Q: The target is a DRBM domain-containing protein from Agaricomycetidae: MSSLNHPRTLLNNALQPMYGAAVHDHVRWEVYSQGPSNATTWYATIYIDDQNFGYASAPTRGAAQDAAAQQAYEHLKREKSTQSDL

The starting antibody Fv, numbered sequentially along each chain, is: VH: QVQLVQSGAEVKKPGSSVKVSCKASGYNFAVRSMSWVRQAPGQGLEYLGIIYITHDHTNYNEKFKGRVTITADKSTSTAYMELSSLRSEDTAVYYCARPDNGAKDPGAGMDVWGQGTMVTVSS VL: DVVMTQSPLSLPVTLGQPASISCRSSQSLVDDDGNNYLYWFQQRPGQSPRRLIYKASNRDSGVPDRFSGSGSGTDFTLKISRVEAEDVGVYYCMQDVQTPFTFGQGTKLEIK

All structures and binding changes here are computational predictions, not observations.

What does heavy N101L do?

A: Heavy N101 rests against target W29, hydrogen-bonding to its backbone through both backbone and side chain. With leucine, the modelled interface deteriorates. No reliable pose emerges, possibly because leucine cannot make the side-chain bond.

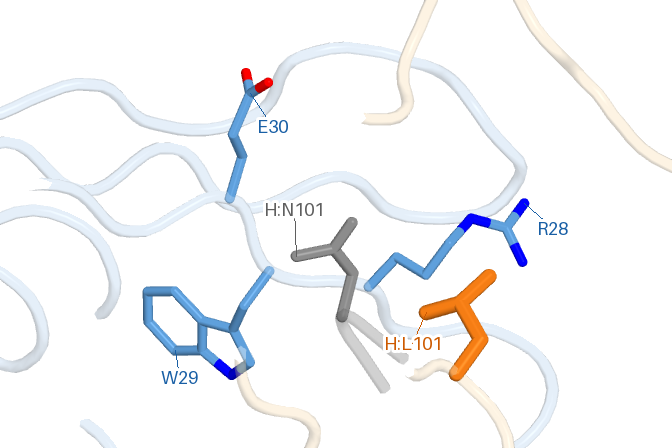
Heavy N101L overlaid on the parent's pose near target W29, with the old side chain gray, the new orange and target residues blue. These views use one predicted model apiece and draw its polar contacts as dashes; only those that persist from model to model count as bonds in the text.

Q: What about heavy V31I?

A: Heavy V31 touches target D50. The modelled interface improves, making this variant the parent. Isoleucine packs against target R28, Y47 and D50, and its backbone bonds to R28. Its extra carbon probably fills the site better, although heavy T54 loses its packing against target Y47.

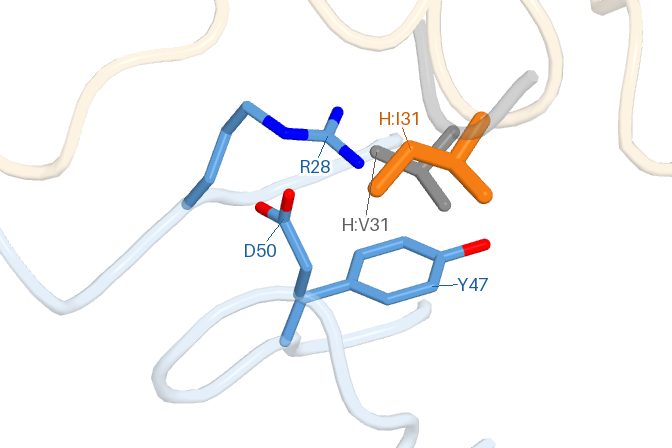
Heavy V31I beside target R28, Y47 and D50.

Q: And heavy I31T with heavy G107D?

A: Heavy I31 has those contacts, while heavy G107 grazes target R61. The modelled interface deteriorates. Threonine adds a hydrogen bond to target R28 but packs only against Y47; aspartate forms a salt bridge with target R61. Reduced packing and lost CDR-H3 backbone bonds to target V27 and W29 may outweigh the gains.

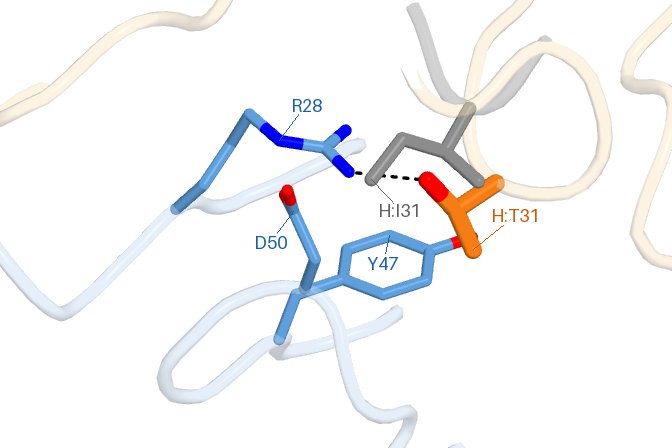
Heavy I31T beside target R28, Y47 and D50.

Q: How does heavy S33I fare?

A: Heavy S33 only brushes target E30. The modelled interface deteriorates sharply, with no dependable pose. There may be too little room for a branched side chain.

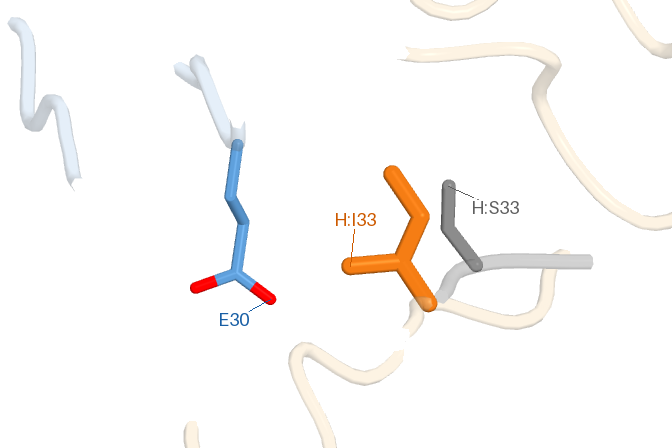
Heavy S33I near target E30.

Q: What about heavy I31N with light D32T?

A: Heavy I31 lies against target R28, Y47 and D50; light D32 hydrogen-bonds to target T60 and the G62 backbone. Here the modelled interface deteriorates greatly, and the pose is uncertain. Lost isoleucine packing is a plausible cause, but neither substitution is isolated.

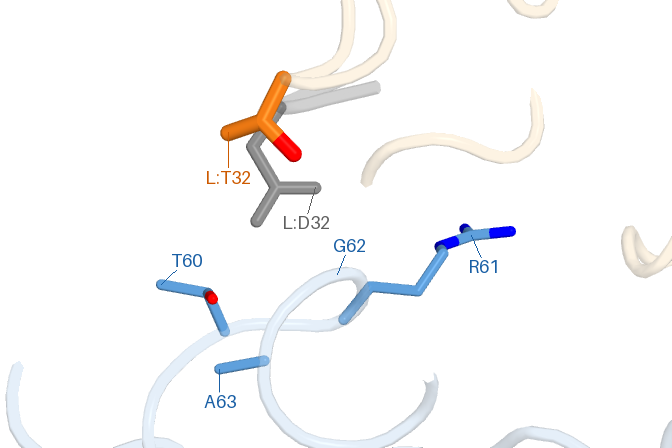
Light D32T overlaid on the parent's pose near target T60 and G62.

Q: And heavy N101L together with heavy G102S?

A: Heavy N101 contacts target R28 and pairs backbones with W29, while heavy G102 skims target V27 through W29. The modelled interface deteriorates severely. There is no trustworthy pose to interpret, though leucine's earlier result makes it a suspect.

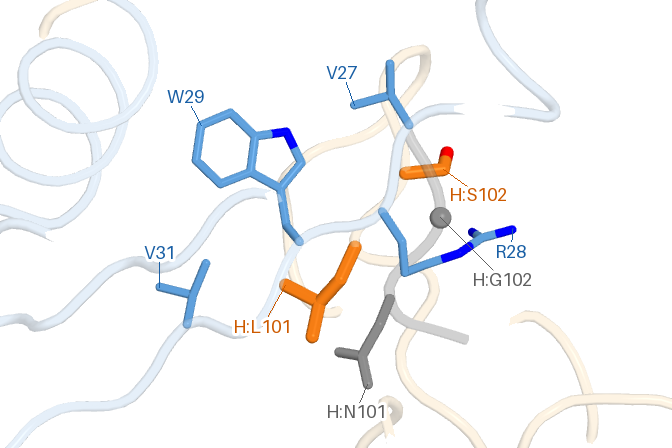
Heavy N101L and G102S near target V27, R28 and W29.

Q: What comes of heavy H57Y with heavy A103S?

A: Heavy H57 sits against target Y32 and Q34; heavy A103 contacts target H24 and V27, pairing backbones with the latter. The modelled interface improves, and both substitutions enter the parent. Both keep their packing partners, and serine trades the V27 bond for one to the target H24 backbone. That bond or tyrosine's larger ring could be responsible.

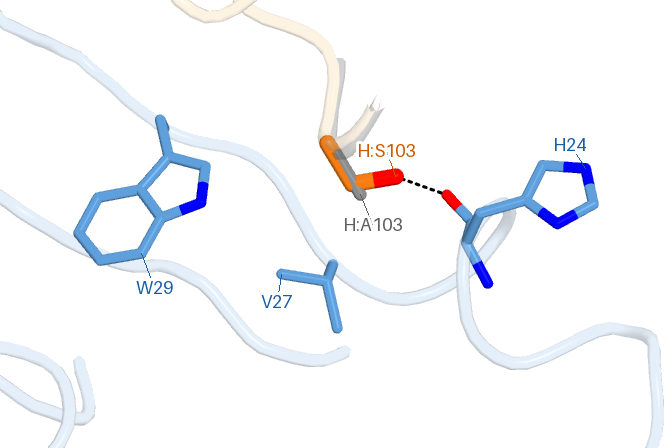
Heavy A103S beside target H24, V27 and W29.

Q: What does heavy Y57N do?

A: Heavy Y57 leans on target Y32 and Q34. Without it, the modelled interface deteriorates. Asparagine hydrogen-bonds to target Y32 but gives up the packing, and heavy H55 loses contacts with target E30 and Y32. A ring seems to suit this exposed strand better.

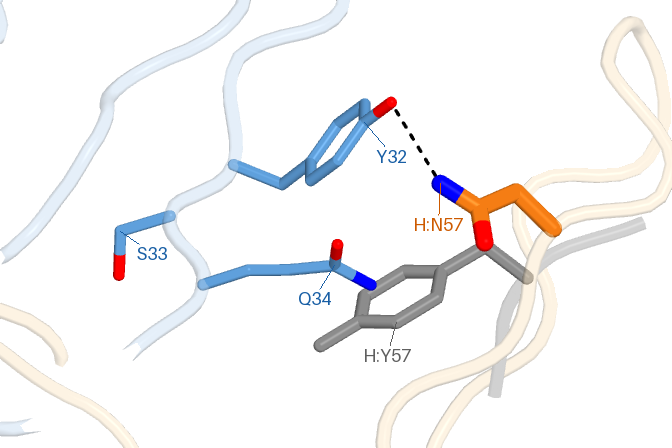
Heavy Y57N beside target Y32, S33 and Q34.

Q: And heavy G102S alone?

A: The glycine lightly touches target V27, R28 and W29. The modelled interface is essentially unchanged, so the parent stays. Serine makes the same glancing contacts, apparently adding little.

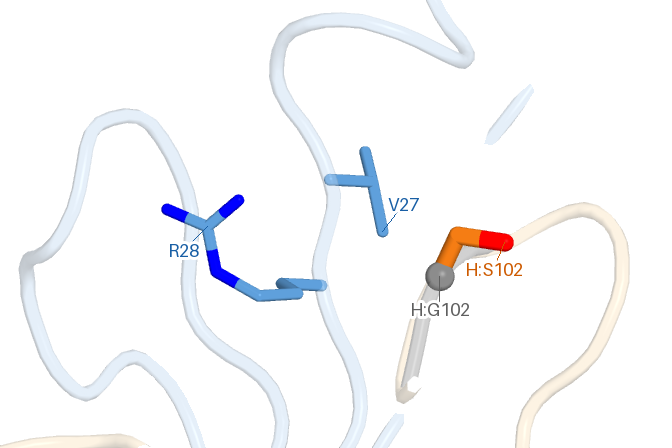
Heavy G102S near target V27 and R28.

Q: How about heavy S33M with light V97A?

A: Heavy S33 grazes target E30, as light V97 does target W42 and R61. The modelled interface deteriorates. Both replacements make only marginal contact. Elsewhere, heavy H55 loses its bond to target T45 while other bonds form, so the contacts offer no clear explanation.

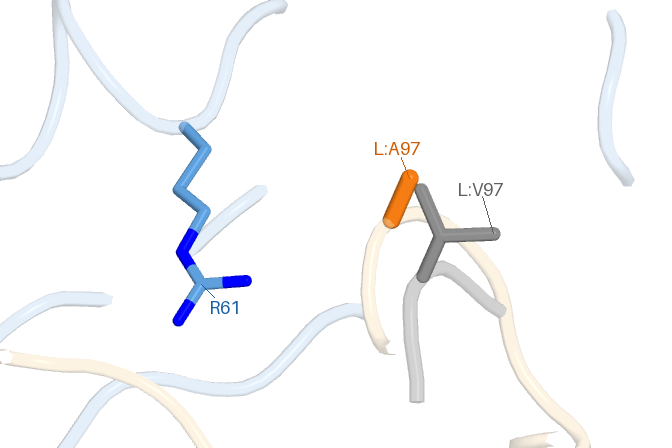
Light V97A near target R61.

Q: What happens with heavy D111H?

A: Heavy D111 has no consistent contact with the target. The modelled interface improves, and this variant becomes the parent. Histidine has no steady contact either, but heavy N101 regains a bond to the target W29 backbone as heavy S103 loses its bond to target H24. The effect is presumably indirect.

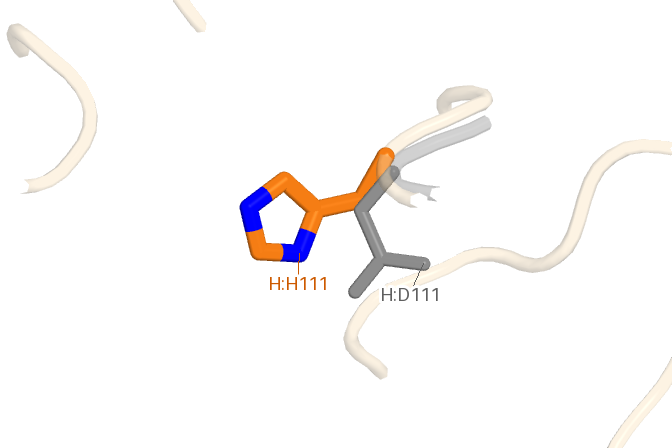
Heavy D111H, with no target residue close enough to draw.

Q: And heavy R32E, heavy S33R and light D33W?

A: Heavy R32 lies against the like-charged target R28, the heavy S33 backbone bonds to target E30, and light D33 skims target R8 and Q65. The modelled interface deteriorates steeply. Glutamate forms a salt bridge with target R28 but nears the negative E30, while the new arginine approaches R28. Tryptophan packs against target R8, G62 and D66. Repulsion may contribute, as may lost bonds from heavy N28 and N101 to target D50 and W29.

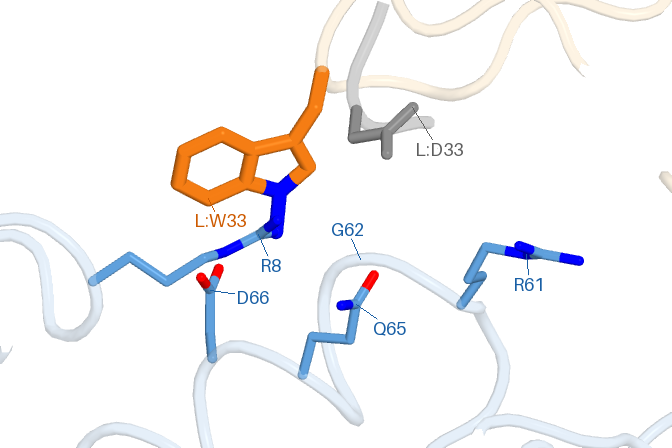
Light D33W near target R8, G62 and D66.

Q: What about heavy H55F, heavy D100Y and light D32Q?

A: Heavy H55 hydrogen-bonds to target E30 and T45, heavy D100 brushes target R28, and light D32 bonds to target T60 and G62. With these changes, the modelled interface deteriorates. Phenylalanine packs against target Y32, T45 and Y55, tyrosine scarcely engages, and glutamine keeps the T60 bond but not the G62 one. Losing histidine's hydrogen bonds is one possible cause.

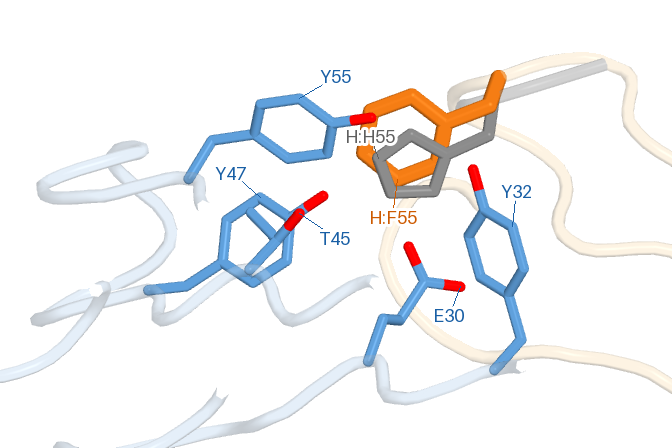
Heavy H55F among target E30, Y32, T45 and Y55.

Q: How do heavy I31K, S33K and S103T fare together?

A: Heavy I31 contacts target R28, Y47 and D50, the heavy S33 backbone bonds to target E30, and heavy S103 touches target V27. The modelled interface deteriorates drastically, leaving no credible pose. The lysines might crowd the site or repel target R28.

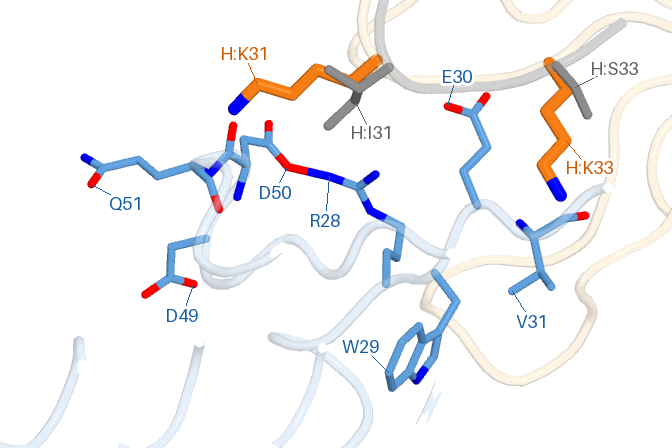
Heavy I31K and S33K overlaid on the parent's pose near target R28, E30 and D50.

Q: And heavy K104R, light D32T and light Y37W?

A: Heavy K104 rests on target H24, light D32 bonds to target T60 and G62, and light Y37 lies against target R61. The modelled interface improves, so all three are kept. Arginine adds a hydrogen bond to target H24, tryptophan stays against target R61, and threonine merely grazes target T60. Light D96 gains a salt bridge to target R61, while light D31 stops packing there. The gains plausibly outweigh the losses, but no single substitution can be credited.

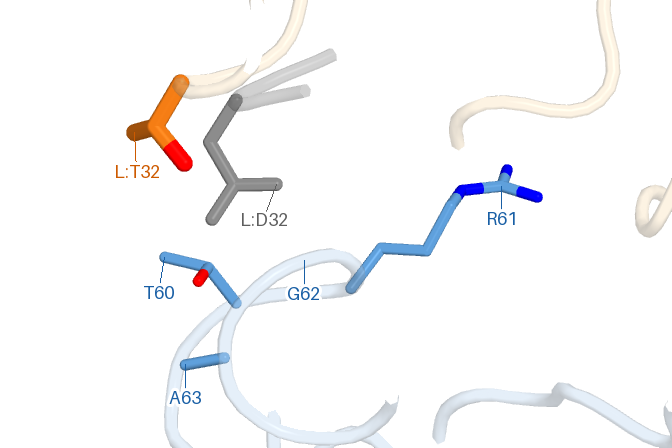
Light D32T near target T60, R61 and G62.

Q: Which design comes out best overall?

A: That variant, with heavy V31I, H57Y, A103S, K104R and D111H, plus light D32T and Y37W. Its interface is confidently modelled and greatly improved over the start: VH: QVQLVQSGAEVKKPGSSVKVSCKASGYNFAIRSMSWVRQAPGQGLEYLGIIYITHDYTNYNEKFKGRVTITADKSTSTAYMELSSLRSEDTAVYYCARPDNGSRDPGAGMHVWGQGTMVTVSS VL: DVVMTQSPLSLPVTLGQPASISCRSSQSLVDTDGNNWLYWFQQRPGQSPRRLIYKASNRDSGVPDRFSGSGSGTDFTLKISRVEAEDVGVYYCMQDVQTPFTFGQGTKLEIK

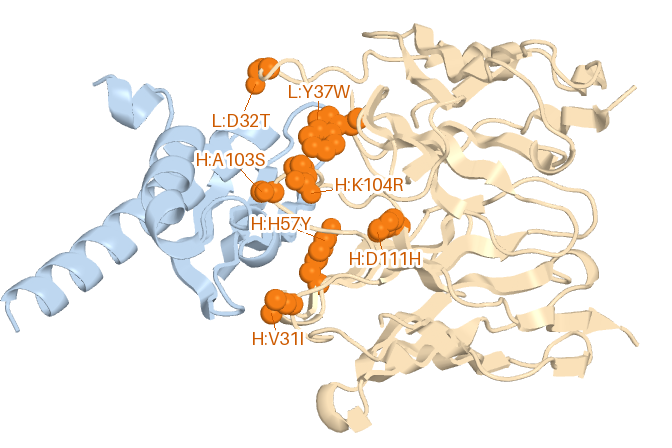
The final complex, with the target pale blue, the binder pale orange and changed side chains as orange spheres.

Q: What does this target want from a binder?

A: The predictions favor isoleucine at heavy 31 against target Y47 and D50, and an aromatic ring at heavy 57 against target Y32 and Q34. They retain hydrogen-bonding side chains nearby: heavy N101 for the target W29 backbone, heavy H55 for target E30 and T45, and heavy N28 for target D50. On evidence from combined substitutions, they also favor heavy R104 at target H24, and an aromatic at light 37 with acidic light D96 around target R61.

They disfavor leucine at heavy 101, larger side chains at heavy 33 and, though seen only in combinations, polar residues at heavy 31. New salt bridges do not appear to pay off when backbone pairing with target W29 is lost.